The target was a HAD family hydrolase from the TACK group.

Target sequence: MEECVVFDIDNTLFDSRERFDVVARRFGIISPRELPFEIQKEFWKSYMDPALLSLDRPIARAVEMAVLARRRGLKVIIITGRYERLRADTVTQLVQAGVPFDALIMRPEDNYQEDRDLKPFLVRRIRCNVVEYHDDDLDTLLEIGKMFPRALLFLHRPDGTFDIIQQENRKGH

Starting minibinder sequence: MEIDESESPTEQLRAVIRLAKAMSGRRRRRSGRKFTFTLDNGEEVVASSIDDFVFLLLRALAADR

Predicted structure:
């Protein structure tokens, strides 16, 4: 099984905070978490508007880490919570930022799962040995770590800094 | 500092990062803290933060290809 490195897009490879803020202002909220579920779905649908993608800015260090992964001989896989309908616009963004990738895996149109539930399902489908996983969502990283105990888990921030999440050795003793 | 050279580059990187993480909260408690590692080829990686250190290690591994 080939070794691969996985990257998220929003707030990992691209600073998407301005896009989030525009949509949050349109809804009159700070956080969509407090909204009824049906309204939360509308919030996230609005967030994933192709017309707003131009607000995103590449995160230079994260982009270079993807380039370095390819130079290290590893497959580069992008797994994103963005809906499939954004695929063409997302590919344009990635290419323009110089992000190399061997596959782009996206959220199915009728899927409303949290990233921490969706992304483990998506990563299982690529059937690669994940040696690094890069994301801005700690819950997602923790779920991935259960599947790939030896993977390095990178917790990214939009300012280009990151932490590496310590994984427990198996068996507590 | 001991790296199993029979391990893949990814496994070697994991070992170095694990060591650096273990030391980061207990290192020299003054300004000027440094993360340092010397690769088998004599190349030295030095940085003042864990994320800079890991980034430079990744760059060094990529250059080895």
């Amino acid at each position: 099984m080939e070794e691969c490195v996985v990257f998220d897009i929003d707030n990992t490879l691209f600073d998407s905070r301005e896009r989030f803020d525009v949509v949050a202002r349109r809804f009159g909220i700070i956080s969509p978490r407090e909204l009824p579920f049906e309204i939360q779905k509308e919030f996230w649908k609005s967030y994933m508007d192709p017309a707003l993608l131009s607000l995103d800015r590449p995160i230079a260090r994260a982009v270079e880490m993807a380039v370095l992964a390819r130079r290290r001989g590893l497959k580069v896989i992008i797994i994103t919570g963005r809906y499939e309908r954004l695929r063409a616009d997302t590919v344009t963004q990635l290419v323009q930022a110089g992000v190399p990738f061997d596959a782009l895996i996206m959220r199915p149109e009728d899927n409303y799962q949290e990233d921490r539930d969706l992304k483990p399902f998506l990563v299982r489908r690529i059937r690669c040995n994940v040696v690094e996983y890069h994301d801005d969502d700690l819950d997602t990283l923790l779920e991935i770590g259960k599947m790939f105990p030896r993977a390095l888990l990178f917790l990214h921030r939009p300012d280009g800094t990151f932490d590496i999440i310590q994984q427990e050795n198996r068996k507590g003793h | 500092m001991e790296i199993d050279e029979s391990e893949s580059p990814t496994e070697q990187l994991r070992a170095v990062i694990r060591l650096a993480k273990a030391m980061s909260g207990r290192r020299r408690r003054r300004s000027g803290r440094k993360f340092t590692f010397t690769l088998d080829n004599g190349e030295e990686v030095v940085a003042s933060s864990i994320d800079d250190f890991v980034f430079l290690l990744l760059r060094a591994l990529a250059a080895d290809r």

Every structure and every effect on binding described here was predicted by computer, not measured.

The first variant made the replacement I17->A in helix 1 of the binder, where I17 lay against the target's L152 and I164. Following this replacement, the target was predicted to be bound worse than by the starting design, which remained the template, the design on which variants were built. The complex could not be modelled reliably, but alanine was probably too short to cover those hydrophobic side chains.

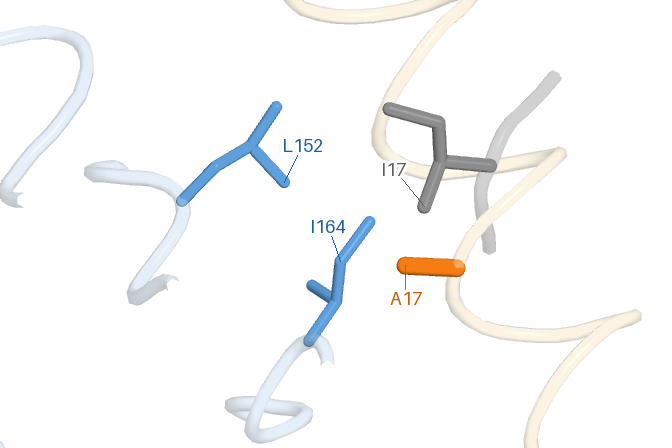
I17->A is shown with the old side chain in gray, the new one in orange, and target residues L152 and I164 in blue. Throughout, dashed lines are the polar contacts of just the one model drawn; the text follows the consensus of the predictions, so the two can differ.

K21->Q changed a helix 1 lysine that only grazed the target's I164 and Q166. With glutamine introduced, the computed affinity rose, and this variant became the template. Q21 formed a hydrogen bond to the backbone of target I164 and rested against Q166. A neutral amide may suit this stretch of backbone better than a long, charged lysine.

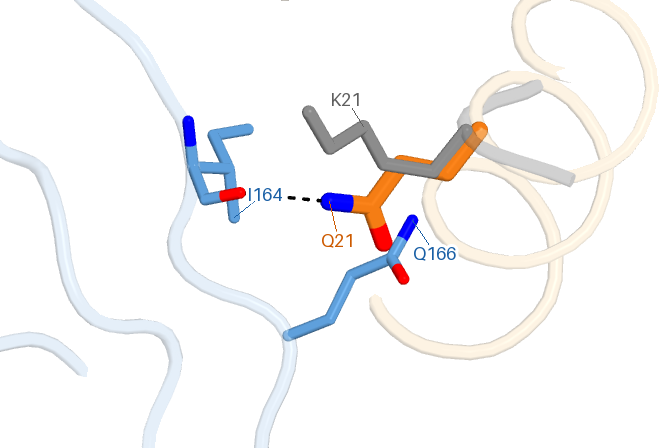
K21->Q is shown beside target residues I164 and Q166.

L13->I and R65->G were made together. In helix 1, L13 touched target L152, while the binder's terminal R65 lay along target R71 and R72 and hydrogen-bonded to the backbone of the latter. The sequence containing both was predicted to bind more loosely and was dropped. I13 had no lasting contact, and G65 only brushed target R71. Either loss could explain the result.

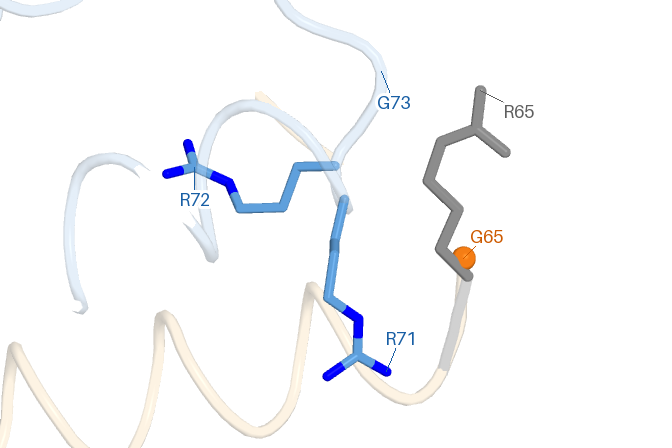
R65->G is shown with target residues R71, R72 and G73.

Q21->A removed the amide bonded to the backbone of target I164, and R59->K changed a helix 2 arginine that formed a salt bridge with target E64. This variant's computed affinity seemed about the same as that of the template, which was retained. A21 sat against target I164 and K59 against target L68. Elsewhere, binder R14 gained a salt bridge to target E3, while binder T10 and L13 lost their packing. The new contacts may have offset the lost ones.

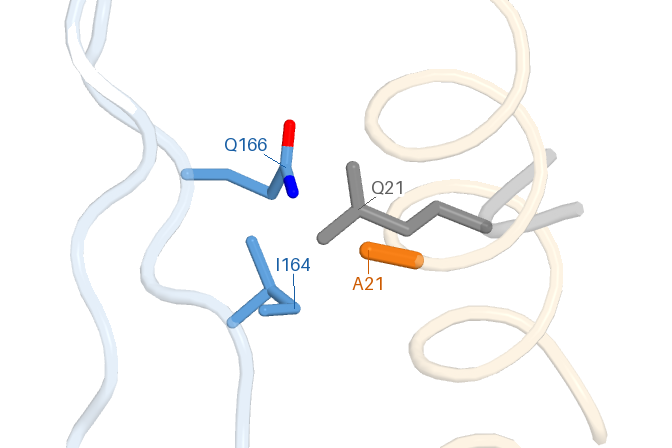
Q21->A is shown next to target residues I164 and Q166.

D51->T and F55->A both fell in helix 2. D51 touched target F162 and hydrogen-bonded to its backbone, and F55 lay across the target's helical residues R61, E64 and M65. The binder bearing this pair underperformed the template in the predictions and was set aside. T51 preserved the aspartate's contacts and added target T161, whereas A55 reached only target R61. Loss of the aromatic ring was the likelier cause, though it was not tested alone.

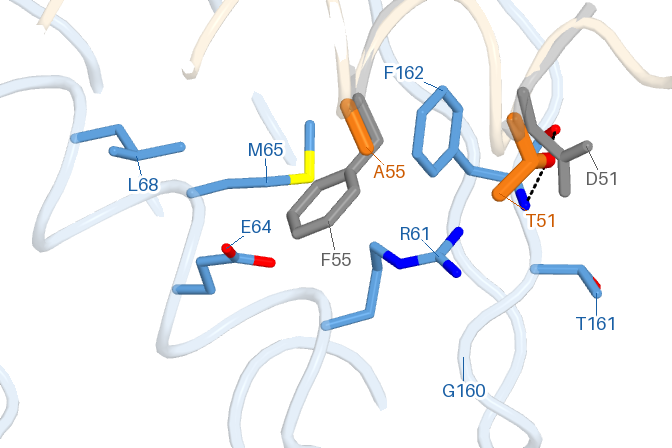
D51->T and F55->A are shown among target residues including R61, E64, M65, T161 and F162.

L13->A and R14->K altered neighbours in helix 1 that both touched target L152. R14 also lay against target R150, despite their like charges, and hydrogen-bonded to its backbone. This form of the binder was predicted to grip the target less tightly, so the template stood. A13 merely skimmed target R72 and E132, and K14 found no stable partner. Keeping the positive charge did not keep the contacts, which suggests that they depended on arginine's reach and flat guanidinium group.

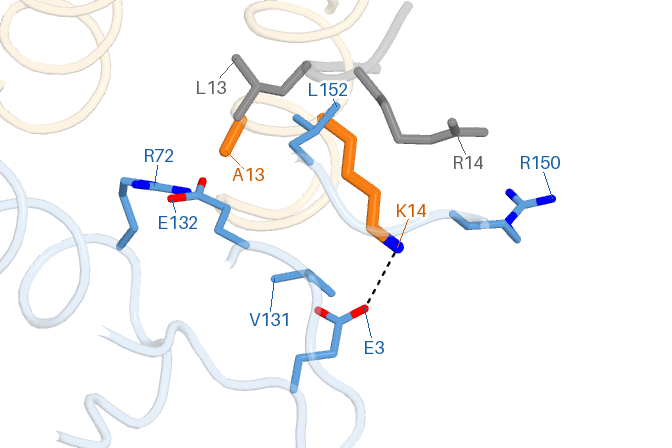
L13->A and R14->K are shown with target residues including R72, E132, R150 and L152.

L13->M changed the leucine on target L152, and D52->I changed a helix 2 aspartate that formed a salt bridge with target R61. Following these replacements, the target was expected to be bound far worse than by the template, and neither was kept. No trustworthy binding arrangement emerged, so new contacts could not be assigned. Isoleucine cannot form the salt bridge, and flexible methionine may have fitted less well than leucine.

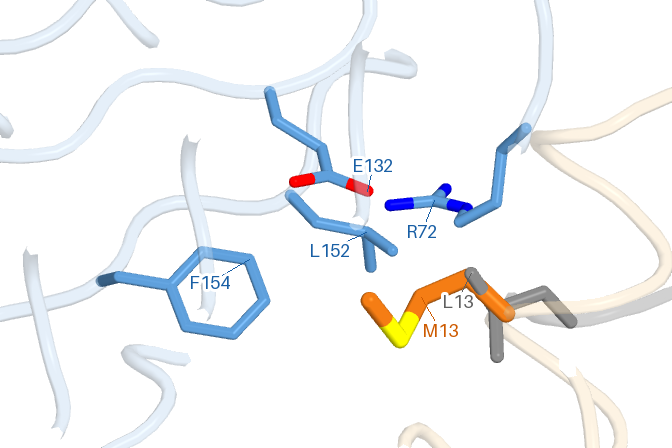
L13->M is shown with target residues R72, E132, L152 and F154.

I17->V trimmed the side chain on target L152 and I164, while R30->K changed a loop residue with no regular target contact. With both introduced, the modelled affinity rose, and the pair entered the template. V17 still touched L152 and I164, and K30 stayed off the interface. Binder T10 gained contact with target E3, while binder R14 lost its contact with target L152. Valine may have let the helix settle differently while still covering the patch, but the contacts did not clearly explain the gain.

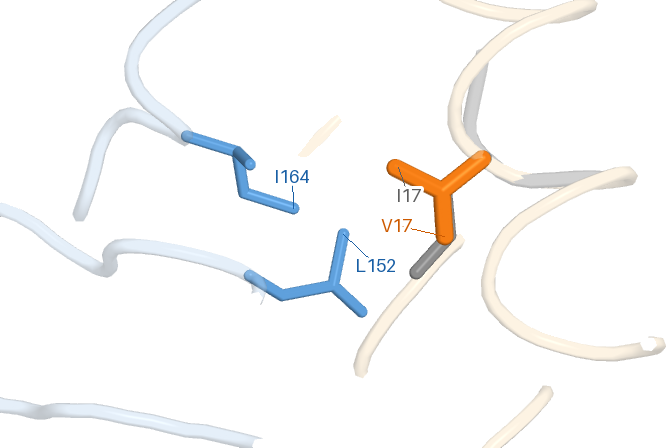
I17->V is shown against target residues L152 and I164.

E11->I and L13->F replaced the helix 1 residues that made, respectively, a salt bridge with target R150 and a hydrophobic contact with target L152. The sequence containing them bound more loosely in the calculations and was not carried forward. F13 still met L152, but I11 hardly reached R150. The missing charge pair was a plausible cause, although the bulkier ring may also have cost something. Added packing by binder R14, Q21 and L58 apparently did not compensate.

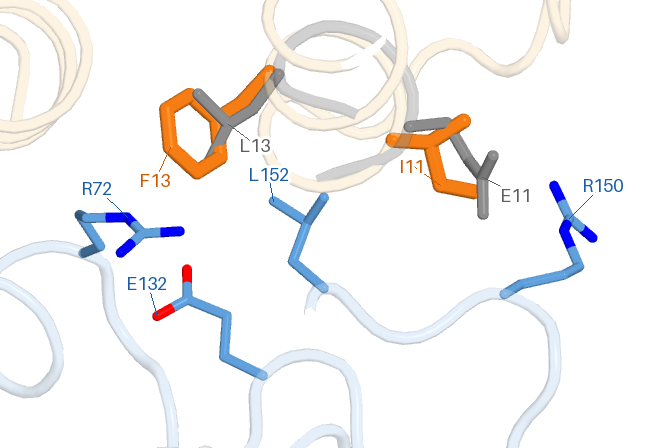
E11->I and L13->F are shown with target residues R72, E132, R150 and L152.

S49->R changed a loop serine, just before helix 2, that had no persistent contact with the target. This variant's predicted affinity was higher than the template's, and R49 was adopted. The arginine made only glancing contact with target T161, too little to explain the improvement.

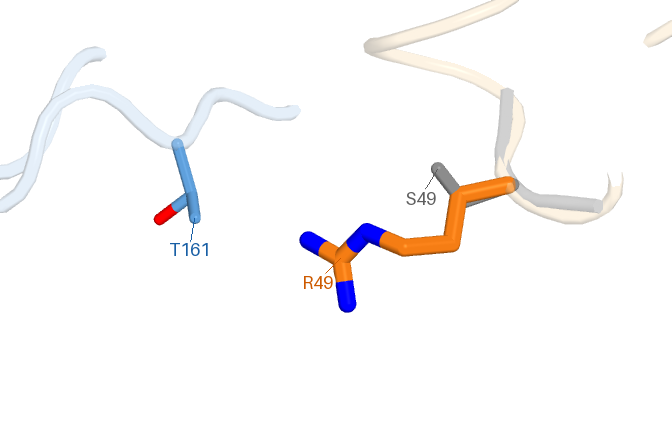
S49->R is shown near target residue T161.

R18->T shortened a helix 1 side chain that lightly touched target P149. The binder bearing it was predicted to perform much like the template, which kept R18. T18 made no consistent contact, so the arginine's light touch had probably contributed little.

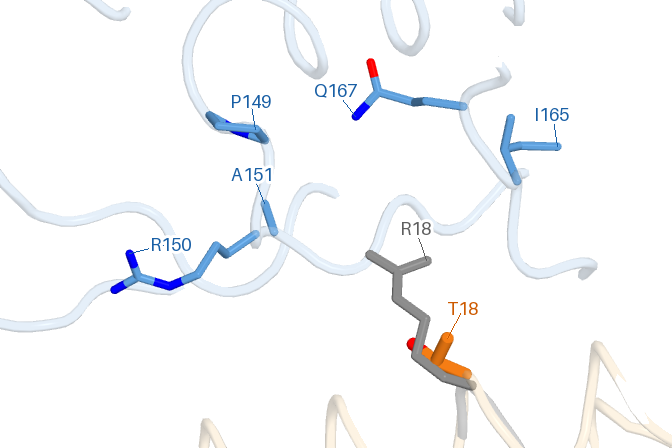
R18->T is shown with target residues P149, R150, A151, I165 and Q167.

Q21->H changed the glutamine at target I164 and Q166, and L58->G changed a helix 2 leucine resting on target M65. This form was modelled as gripping the target far less tightly and was discarded. H21 kept the backbone hydrogen bond and touched both I164 and Q166. G58 lost hold of the target, and binder T10 and L13 came away from target E3 and L152. Glycine was the stronger suspect, since it removes hydrophobic bulk and tends to destabilize helices, but histidine could not be cleared.

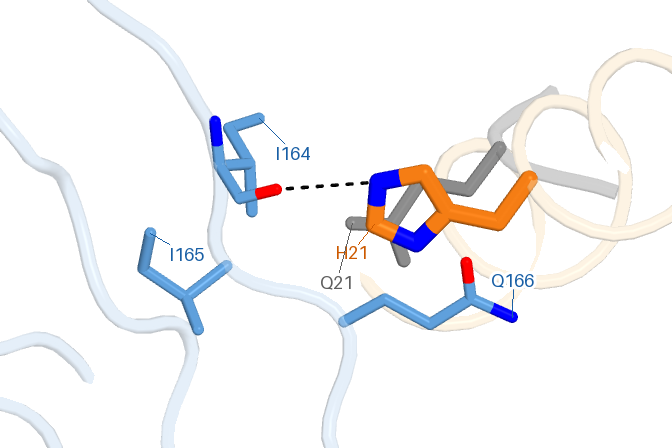
Q21->H is shown alongside target residues I164, I165 and Q166.

A22->L enlarged a helix 1 alanine that did not engage the target. Following this replacement, the target was predicted to be bound about as well as by the template, which stayed unchanged. L22 found no partner either, presumably because this position lay outside the interface.

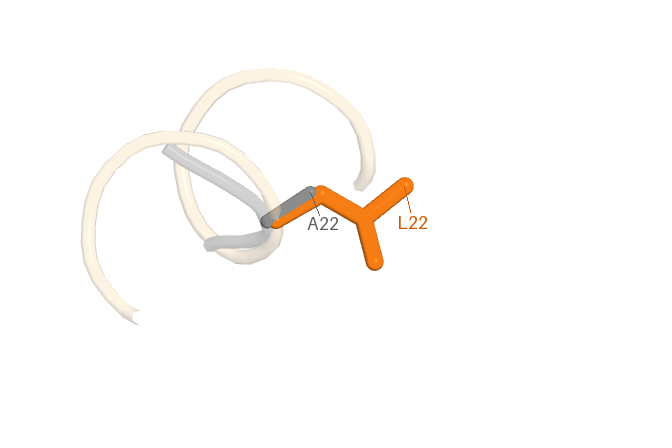
A22->L is shown with no target residue close enough to be drawn.

A22->E put a negative charge in place of the same unengaged alanine. With glutamate introduced, the computed affinity held roughly steady, and A22 again remained. E22 also stayed clear of the target, supporting the idea that neither bulk nor charge mattered much here.

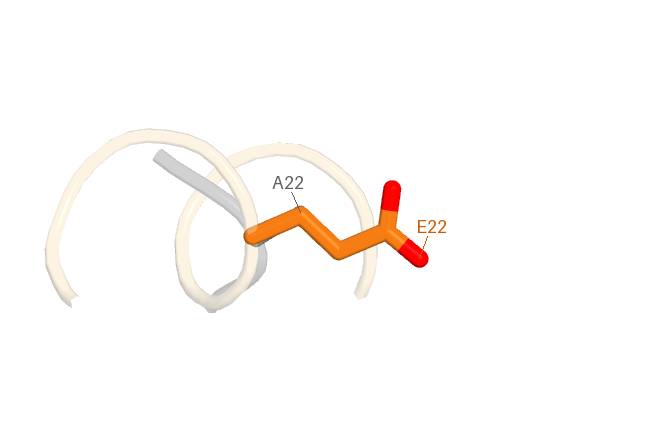
A22->E is shown without target residues, as none lies close enough.

I50->F and V54->I enlarged two side chains in helix 2. I50 had no settled target contact, while V54 sat on the target's strand residues F154, F162 and I164. The sequence containing both was predicted to bind more tightly and became the template. F50 reached target I164, and I54 kept the valine's partners. Fuller coverage of this hydrophobic surface probably helped, though neither replacement could be credited alone. The gain came despite lost packing of binder T10 on target E3 and binder L61 on target R72, and a lost salt bridge between binder D51 and target R61.

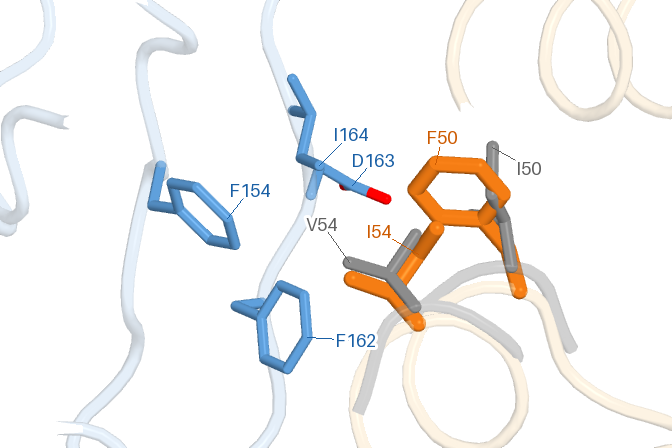
I50->F and V54->I are shown with target residues F154, F162, D163 and I164.

G25->R added a side chain at a helix 1 position that had no stable contact with the target. The variant's modelled affinity appeared about the same as the template's, and G25 was kept. R25 lay against target Q166, hydrogen-bonded to it and formed a salt bridge with target E168. Such polar contacts may barely repay the cost of shedding water and immobilizing a flexible side chain.

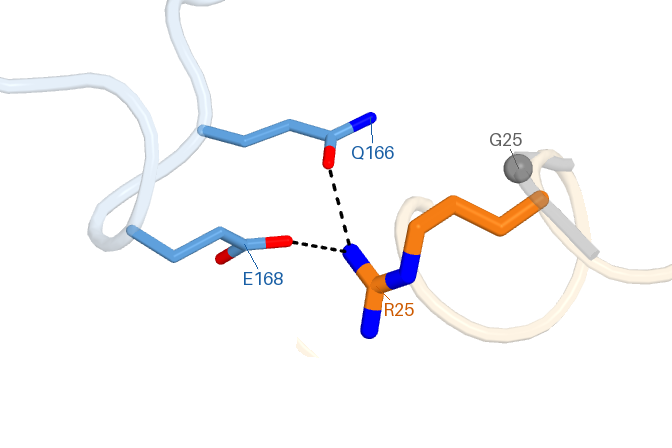
G25->R is shown beside target residues Q166 and E168.

F55->A and L58->K were combined in helix 2. F55 spanned target R61, E64 and M65, while L58 by now only skirted target M65, L68, R72 and E132. The binder bearing both was predicted to underperform the template by a wide margin and was rejected. It could not be placed on the target with confidence. Removing the ring and putting a charge nearby probably disrupted the hydrophobic face of the helix.

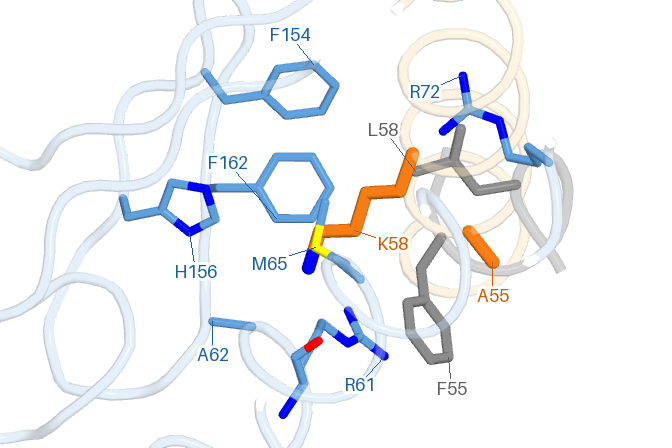
F55->A and L58->K are laid onto the earlier design's pose, with target residues including R61, M65, R72, F154 and F162.

R59->K and L61->I also lay in helix 2. R59 paired with target E64 and touched target L68, and binder L61 just reached target R72. This form was expected to grip the target about as tightly as the template, and it was not adopted. K59 kept the L68 contact without the salt bridge, I61 settled against target R72, and binder D51 regained its salt bridge with target R61. These exchanges may have cancelled out.

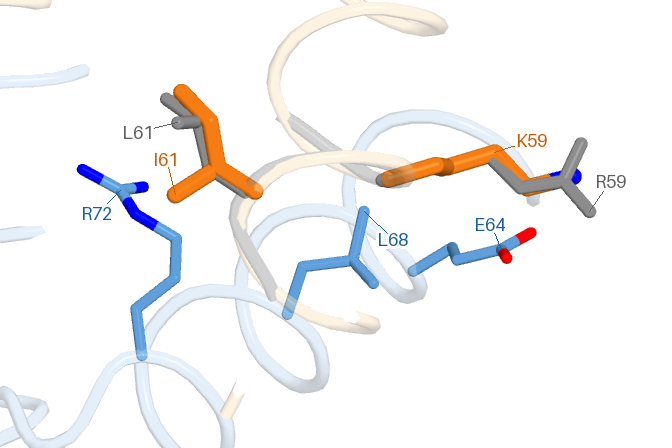
R59->K and L61->I are shown with target residues E64, L68 and R72.

The best design overall carried I17->V, K21->Q, R30->K, S49->R, I50->F and V54->I. It was predicted to bind far better than the starting design, and its interface was modelled with confidence.

Final sequence: MEIDESESPTEQLRAVVRLAQAMSGRRRRKSGRKFTFTLDNGEEVVASRFDDFIFLLLRALAADR

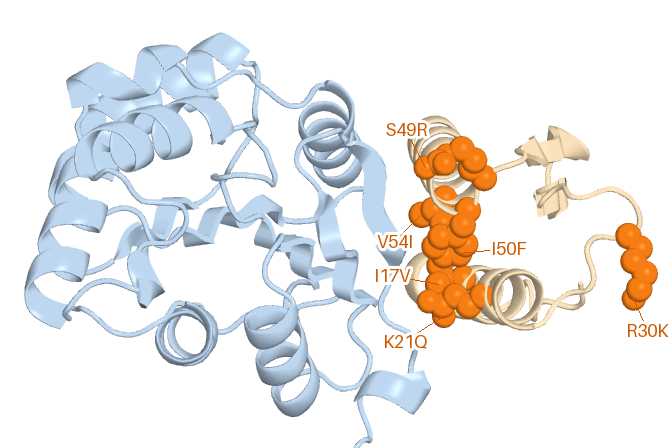
The whole final complex is shown with the target in pale blue, the binder in pale orange, and the side chains that differ from the start as orange spheres.

Taken together, the predictions favored hydrophobic coverage of the target's strand residues L152, F154, F162 and I164. The binder supplied it with leucine at 13, a branched side chain such as valine at 17, phenylalanine at 50 and isoleucine at 54. On the side facing the target's helix, the favored designs kept an aromatic ring at 55 and leucine at 58, with binder A62 and R65 against target R72. Around this core, binder R14, Q21 and D51 hydrogen-bonded to the target backbone at R150, I164 and F162, respectively, and the binder's acidic E11 and D52 paired with target R150 and R61. Glutamine at 21 and arginine at 49 were the only replacements shown to raise predicted affinity on their own.

The predictions argued against alanine at binder position 17. They also disfavored variants that replaced L13, cut F55 to alanine, put glycine or lysine at 58, or gave up E11, R14, D52 or R65, although those replacements came in pairs and their separate costs remained uncertain. The replacements tried at binder positions 18, 22, 25, 59 and 61 left predicted binding about level, the last two only as parts of pairs. An extra salt bridge at the edge of the interface was not enough to improve it.